# Mutating a minibinder against a pilin

The target is a pilin from Gammaproteobacteria, possibly a single domain of it. Its site is a face of threonine-rich strands bordered by loops.

Target sequence: MAKSQVSRAVSESGSLKTVIEDCLNNGKTTVGEAAGECAIGATGSNILDGAAQSGETLAAGTGVPQVTLANTGAATIVATFGNSASTALKSTPTTVTWTRTTDGTWTCESTAAEKYNSSACPAA

The binder has 66 residues and meets the site with two helices and their connecting loop.

Starting sequence: SSKKEKERRKKMRAIEDLKELAKLTEEVFKKNLKTPKKGEEKFAGTKKVLLKLIRKLEEEIEELDQ

In silico complex, binder last:
């Protein structure tokens, strides 16, 4: 069910906004597991592709959203569909992208077909 | 006015930040997705999103200048 999986991906990736805000508030602009780096702590998802970025152990057949931080406080969180996601979301590469601008504003857009998206994360 | 110029500068900075994010995010995709040679295909969607945000800011700057 592609629509419910898009909603899951938006939720799973969006939950990482809080840890990113905490990291930026503490001046951490490098994702990683070392002291002084932003540890994401993401839980593996069976509908996403993506390797752990800060030392998390992922169950087989899972992936995590991918976080990018700039030293200015701009950031992205990207959920890329993979693993057990619906074929409708994998036959063409499909992503949910959260973008943070330096003023602290987050926006969400999805490349899934419009019928699978919600108003909270509209079609790109 | 002074308010318009301050807002224009903020949007210009946001554009430069989004351009840098696009470059950095592409590097993250190449490193961390299961099929790295297809990373450009998987990044295309996010690239579209970031370019759209840049175009929106460019349009807003044009509106300030009217």
């Amino acid at each position: 069910m592609a629509k419910s999986q898009v909603s899951r991906a938006v939720s799973e990736s969006g939950s990482l906004k809080t840890v990113i805000e905490d990291c930026l508030n503490n001046g951490k602009t490098t994702v990683g597991e070392a002291a002084g780096e932003c540890a994401i702590g993401a839980t593996g998802s069976n509908i996403l592709d993506g390797a752990a970025q800060s030392g998390e152990t992922l169950a087989a057949g899972t992936g995590v959203p991918q976080v990018t931080l700039a030293n200015t406080g701009a950031a992205t969180i990207v959920a890329t569909f993979g693993n057990s996601a619906s074929t409708a979301l994998k036959s063409t590469p499909t992503t949910v992208t959260w973008t943070r601008t330096t003023d602290g504003t987050w926006t969400c857009e999805s490349t899934a077909a419009e019928k699978y998206n919600s108003s909270a994360c509209p079609a790109a | 006015s002074s308010k318009k110029e301050k807002e224009r500068r903020k949007k210009m900075r946001a554009i430069e930040d989004l351009k840098e994010l696009a470059k950095l995010t592409e590097e993250v995709f190449k490193k961390n997705l299961k099929t790295p040679k297809k990373g450009e295909e998987k990044f295309a969607g996010t690239k579209k999103v970031l370019l759209k945000l840049i175009r929106k800011l460019e349009e807003e700057i044009e509106e300030l200048d009217q």

All structures and outcomes here come from computation, not measurement. Each mutant is compared with the parent sequence, the best design so far, and its mutations carry forward only if it does better. Residues belong to the binder unless marked as target or pilin.

## L18T, T25A, L33K, T46Q

Is this mutant a better, worse or equivalent binder?

Prediction: Far worse. It has no reliable modelled placement. T25A removes the hydroxyl that bonds to target T76, and T46Q replaces the partner of target V78 and T97, but no single mutation can be blamed.

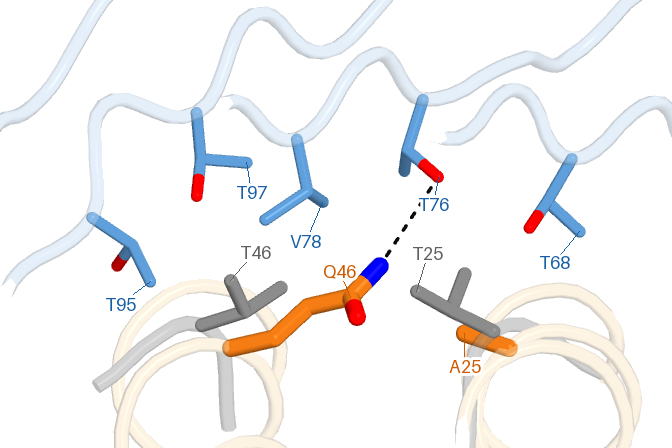
T46Q and T25A near target T76, V78 and T97, with old side chains gray, new ones orange and target residues blue. Only one of the repeated predictions is pictured each time, with dashes for its possible hydrogen bonds; some don't hold up in repeat predictions, and the text doesn't count them.

## L21H, E41S

Is binding better after these mutations, or not?

Prediction: Not better; it is worse. In helix 1, H21 keeps leucine's contacts with target A74, A75 and T76 and adds a hydrogen bond to the last. Burying a polar ring may cost more than that bond repays. In helix 2, S41 only grazes target P93.

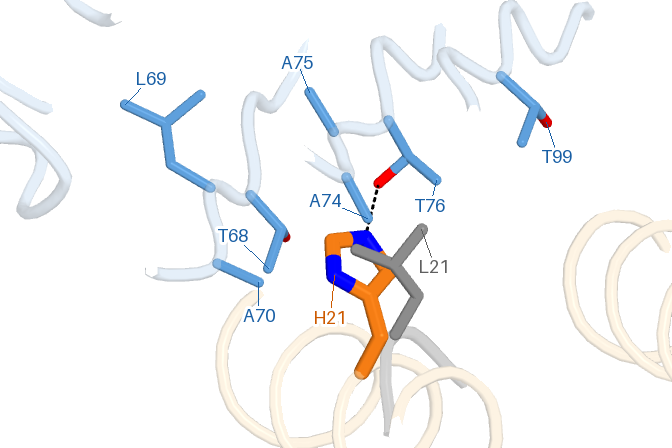
L21H beside target A74, A75 and T76.

## V28W, L33V

How do these mutations affect binding?

Prediction: Very unfavourably. W28 reaches target Q53, but V33 loses target D49, and N32 loses its hydrogen bonds to target A51 and Q66. The binder's loop appears to be dislodged.

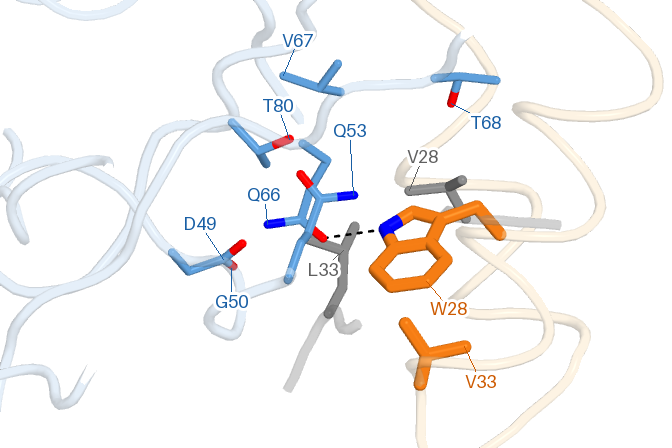
V28W and L33V near target D49, Q53 and Q66.

## L21N, N32D, K34V, E41L

Does this mutant bind more tightly than the parent sequence?

Prediction: No, far more weakly. N21 retains leucine's neighbours, but the loop loses its backbone hydrogen bonds to target A51 and D49. The new charge on D32 may be unwelcome near that pilin aspartate.

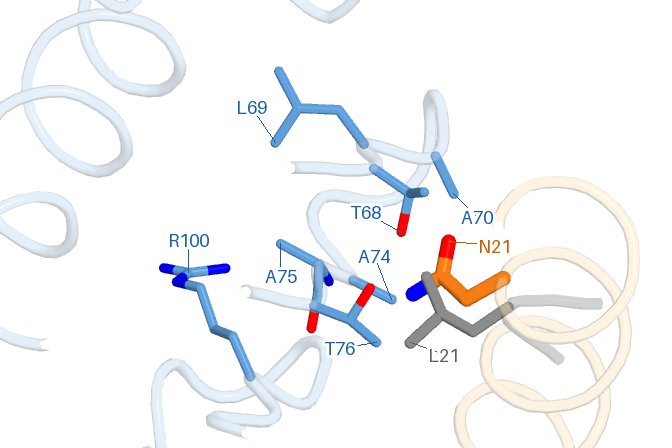
L21N beside target A74, A75 and T76.

## L21E, K34S

Does this pair make a better, worse or equivalent binder?

Prediction: A far worse one. E21 hydrogen-bonds to the target backbone and S34 to target D49, yet L24 and V28 lose packing. Burying a charge in leucine's place probably outweighs the new bonds.

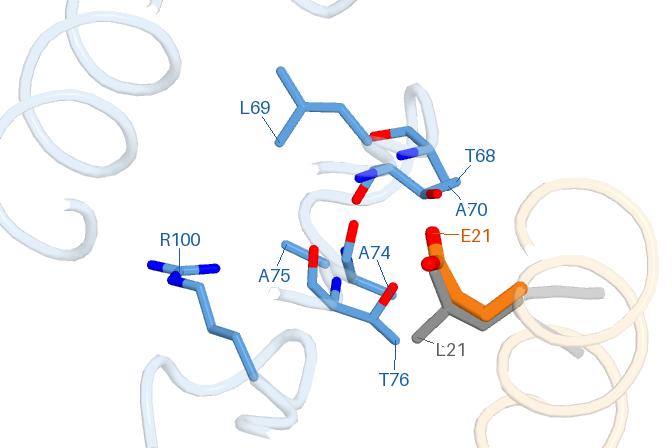
L21E among target A70, A74 and T76.

## F29W, V49R

Is binding better with these two mutations?

Prediction: No, much worse. W29 adds a hydrogen bond to target T80, but R49 leaves target T97, and K52 loses its salt bridge to target E109. The long arginine may unsettle this part of helix 2.

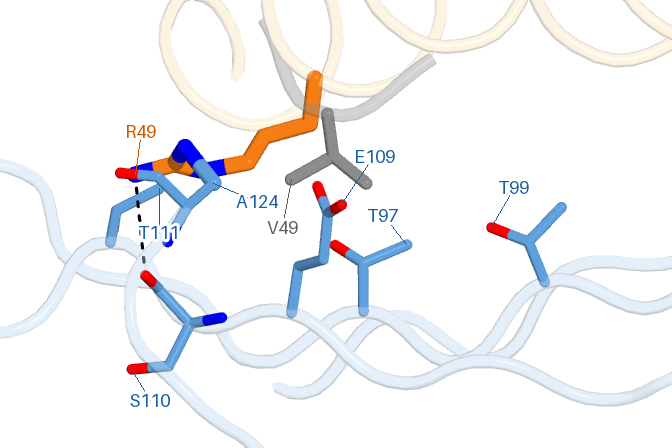
V49R near target T97, E109 and A124.

## L24Y, V28Y, V49R, K52Y

What effect does this set have on binding?

Prediction: Binding suffers greatly. No dependable complex emerges, so contacts cannot explain why. All four interface side chains grow, which may crowd the pilin's strands.

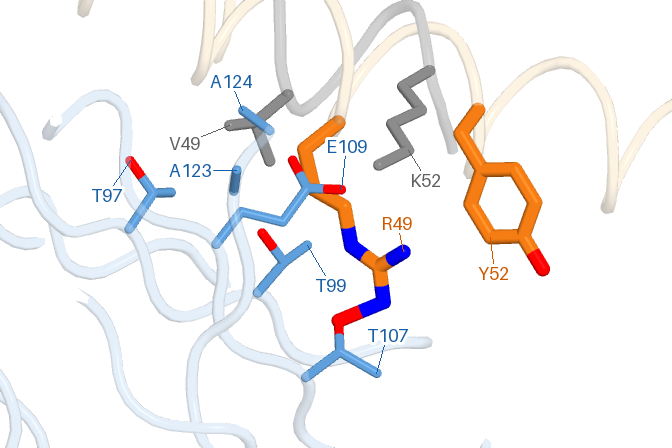
V49R and K52Y near target T97 and E109.

## F29W, N32S, G45T, K52N

Does this mutant hold the pilin more tightly?

Prediction: No, much less tightly. T45 gains packing on target T95, but S32 lacks the backbone bond to target A51, and N52 cannot form the salt bridge to target E109. Two separate anchors seem to loosen together.

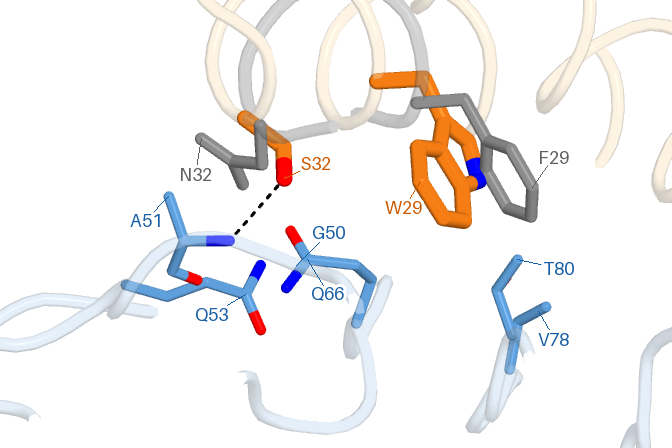
N32S and F29W near target A51, Q66 and V78.

## L33F, K56R

Is the resulting binder better, worse or equivalent?

Prediction: Better. Where the loop's leucine touches only target D49, F33 also covers target G50, Q66 and T80, suggesting that the broad ring fills this patch more fully. In helix 2, R56 gains a salt bridge to target E109. Either may help, and both enter the parent sequence.

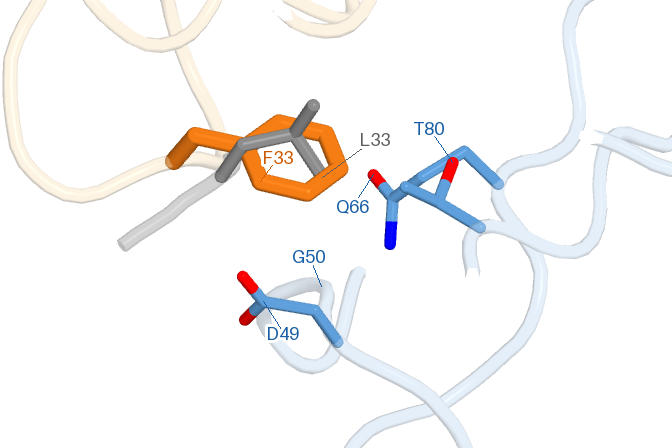
L33F beside target D49, G50, Q66 and T80.

## L21I, L53I

Is binding better with these isoleucines?

Prediction: No, far worse. The mutant cannot be placed with confidence. Isoleucine branches closer to the backbone than leucine, which may spoil the fit of position 21 against target A74 to T76, or of position 53 against target T99.

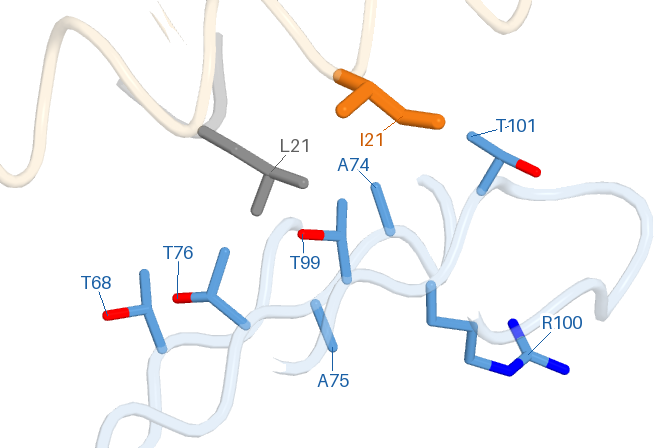
L21I overlaid on the parent's pose, near target A74, A75 and T76.

## L21A, V28N, F33L, E41R

How does binding respond to these mutations?

Prediction: Very unfavourably. A21 scarcely reaches the pilin, and L33 loses the ring's contacts. A new hydrogen bond from N28 to target T68 apparently cannot replace that packing.

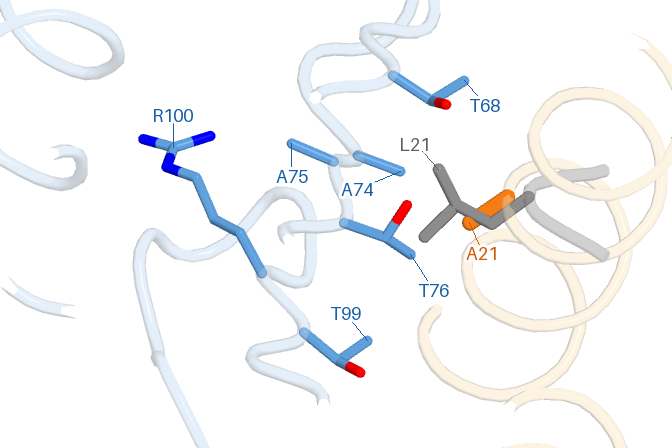
L21A near target A74 and T76.

## N32H, T46S

Does this mutant bind more tightly than its parent?

Prediction: No, far more weakly. Its position on the target is uncertain. Histidine may not reproduce N32's fit against target A51 and Q66, while serine lacks a methyl group that probably helps T46 rest on target V78.

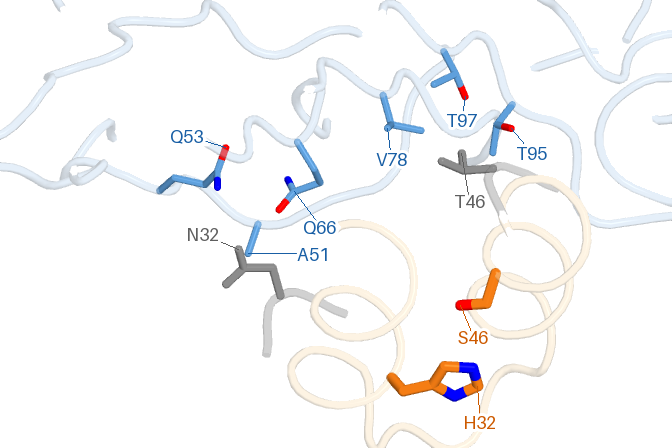
N32H and T46S overlaid on the parent's pose, near target A51, Q66 and V78.

## T25A, K42Y, G45L, T46V

Do these mutations give a better, worse or equivalent binder?

Prediction: A better one. Along helix 2, Y42 lies against target T80 and P93, L45 covers target P93 to T95, and V46 keeps target V78. In helix 1, A25 touches target T68. Added nonpolar packing seems to outweigh losing both threonines' hydrogen bonds and K42's salt bridge to target D49. All four join the parent sequence, their separate contributions unknown.

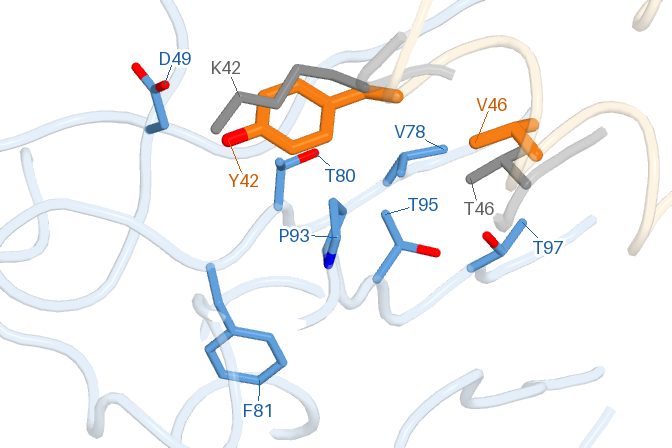
K42Y and T46V near target V78, T80 and P93.

## A14M, V28L, N32D, F33L

Is binding better after this set, or not?

Prediction: It is much worse. No trustworthy bound structure results. N32D and F33L alter two loop anchors and each appears in an earlier losing mutant, making them plausible but unproven causes.

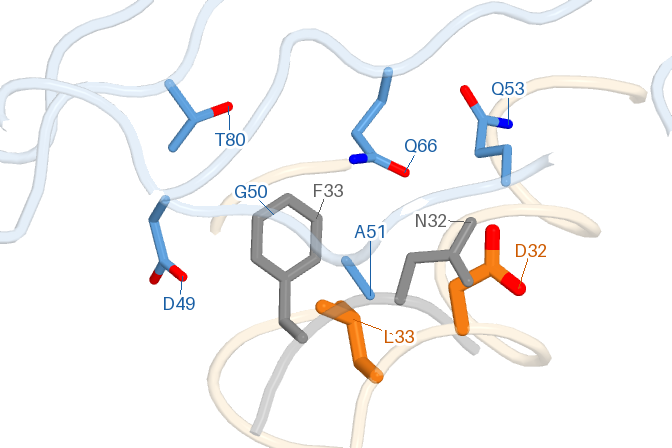
F33L and N32D overlaid on the parent's pose, near target D49, A51 and Q66.

## V28H, Y42H

What do two histidines do to binding?

Prediction: They weaken it. H28 hydrogen-bonds to target Q66, but N32 stops packing there, and the smaller H42 loses target P93. The lost packing may matter more than the added bond.

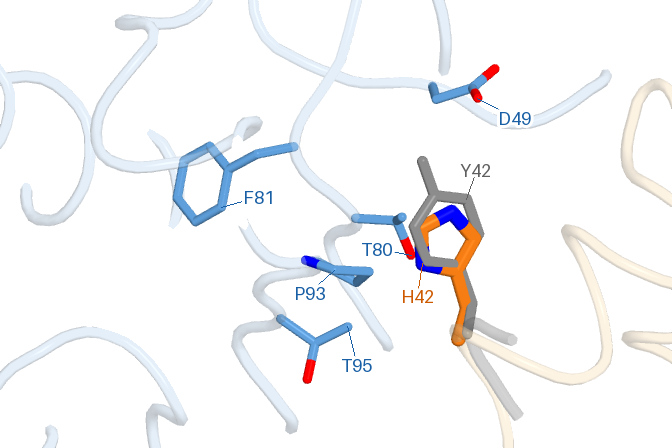
Y42H beside target T80 and P93.

## E20Q, V49Y

Does this pair tighten binding?

Prediction: No, binding is weaker. Q20 gains target A70 and Y49 keeps valine's partners, but L45 loses target T94 and T95. The bulky tyrosine may lever helix 2 outward.

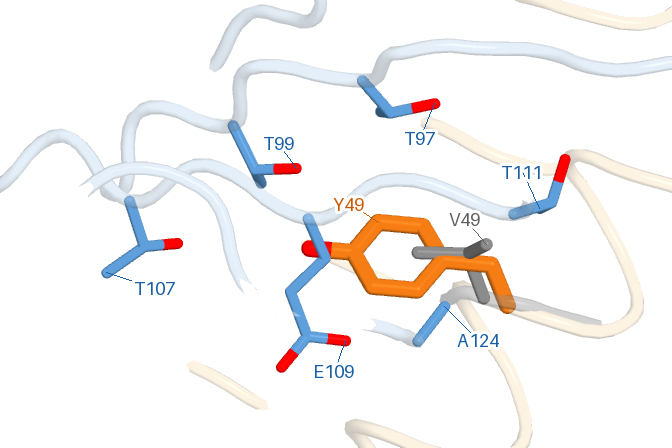
V49Y beside target T97 and E109.

## L24I, F33R

Is this binder better, worse or equivalent?

Prediction: Far worse. I24 adds contact with target T68, but R33 finds no lasting partner, despite the nearby acidic target D49. N32 also loses its backbone bond, suggesting that the ring helps seat the loop.

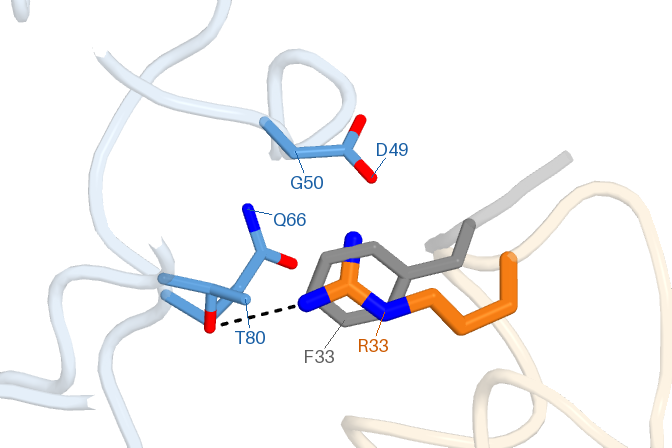
F33R near target D49, Q66 and T80.

## L21N, A25V, V28K, L45E

Is binding improved in this mutant?

Prediction: No, it is much worse. N21 bonds to the backbone of target A75 but covers less than leucine, and E45 retains only target P93. Polar groups seem poor substitutes for these leucines.

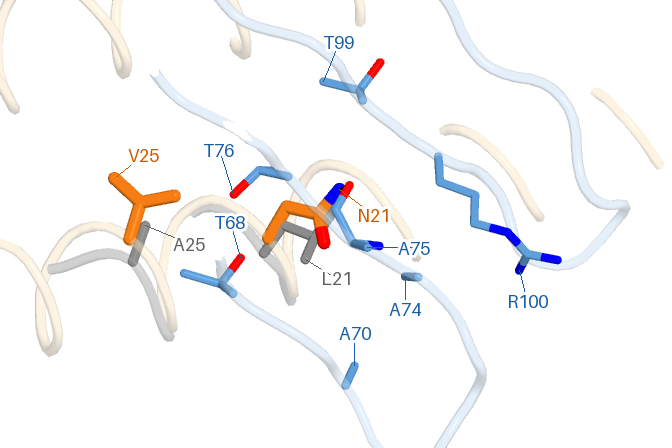
L21N and A25V near target T68, A75 and T76.

## L18F, E20Y, F33G, L50V

What is the effect of these mutations on binding?

Prediction: Strongly unfavourable. F18 and Y20 reach target T101 and A70, but G33 has no side chain to pack, and V50 makes no stable contact. New rings on helix 1 apparently cannot compensate for the one lost from the loop.

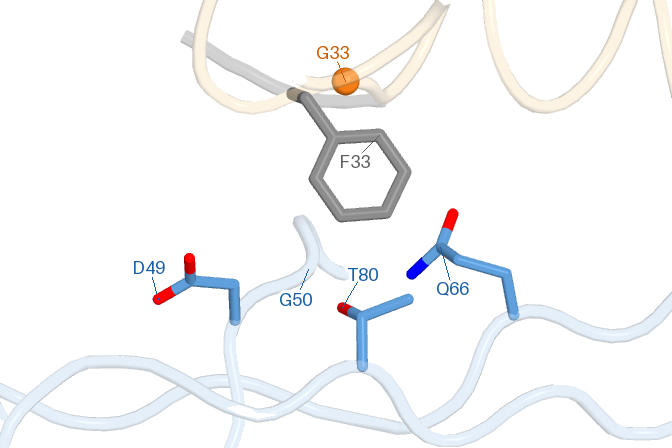
F33G near target D49, G50, Q66 and T80.

## What does this target want from a binder?

The best predicted design carries T25A, L33F, K42Y, G45L, T46V and K56R, and its interface is modelled with confidence.

Final sequence: SSKKEKERRKKMRAIEDLKELAKLAEEVFKKNFKTPKKGEEYFALVKKVLLKLIRRLEEEIEELDQ

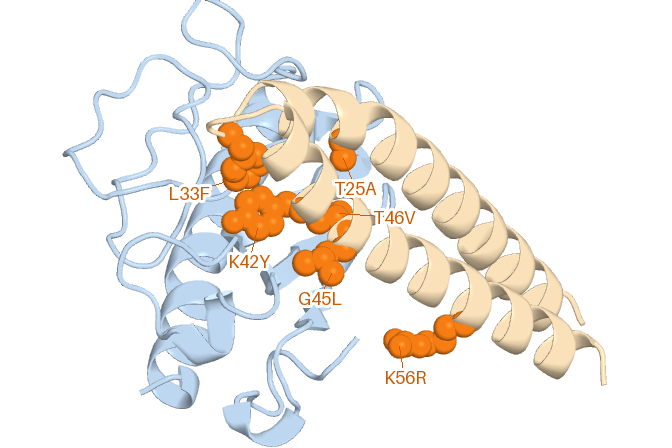
The final complex, with the target pale blue, the binder pale orange and mutated side chains as orange spheres.

On helix 1, the predictions favor leucine at 21 against target T68 and A74 to T76, with a small A25 and with F29 over target V78. In the loop, they favor N32, bonded to target A51 and Q66, beside an aromatic F33. On helix 2, they favor aromatic Y42 and aliphatic L45 around target P93, followed by compact valines at 46 and 49. R56's salt bridge does not persist in the final model.

Because mutations always come in groups, these preferences are inferences. The predictions argue against replacing L21, N32 or F33, adding bulk at 28 or 49, and trading close nonpolar packing for extra hydrogen bonds or charges.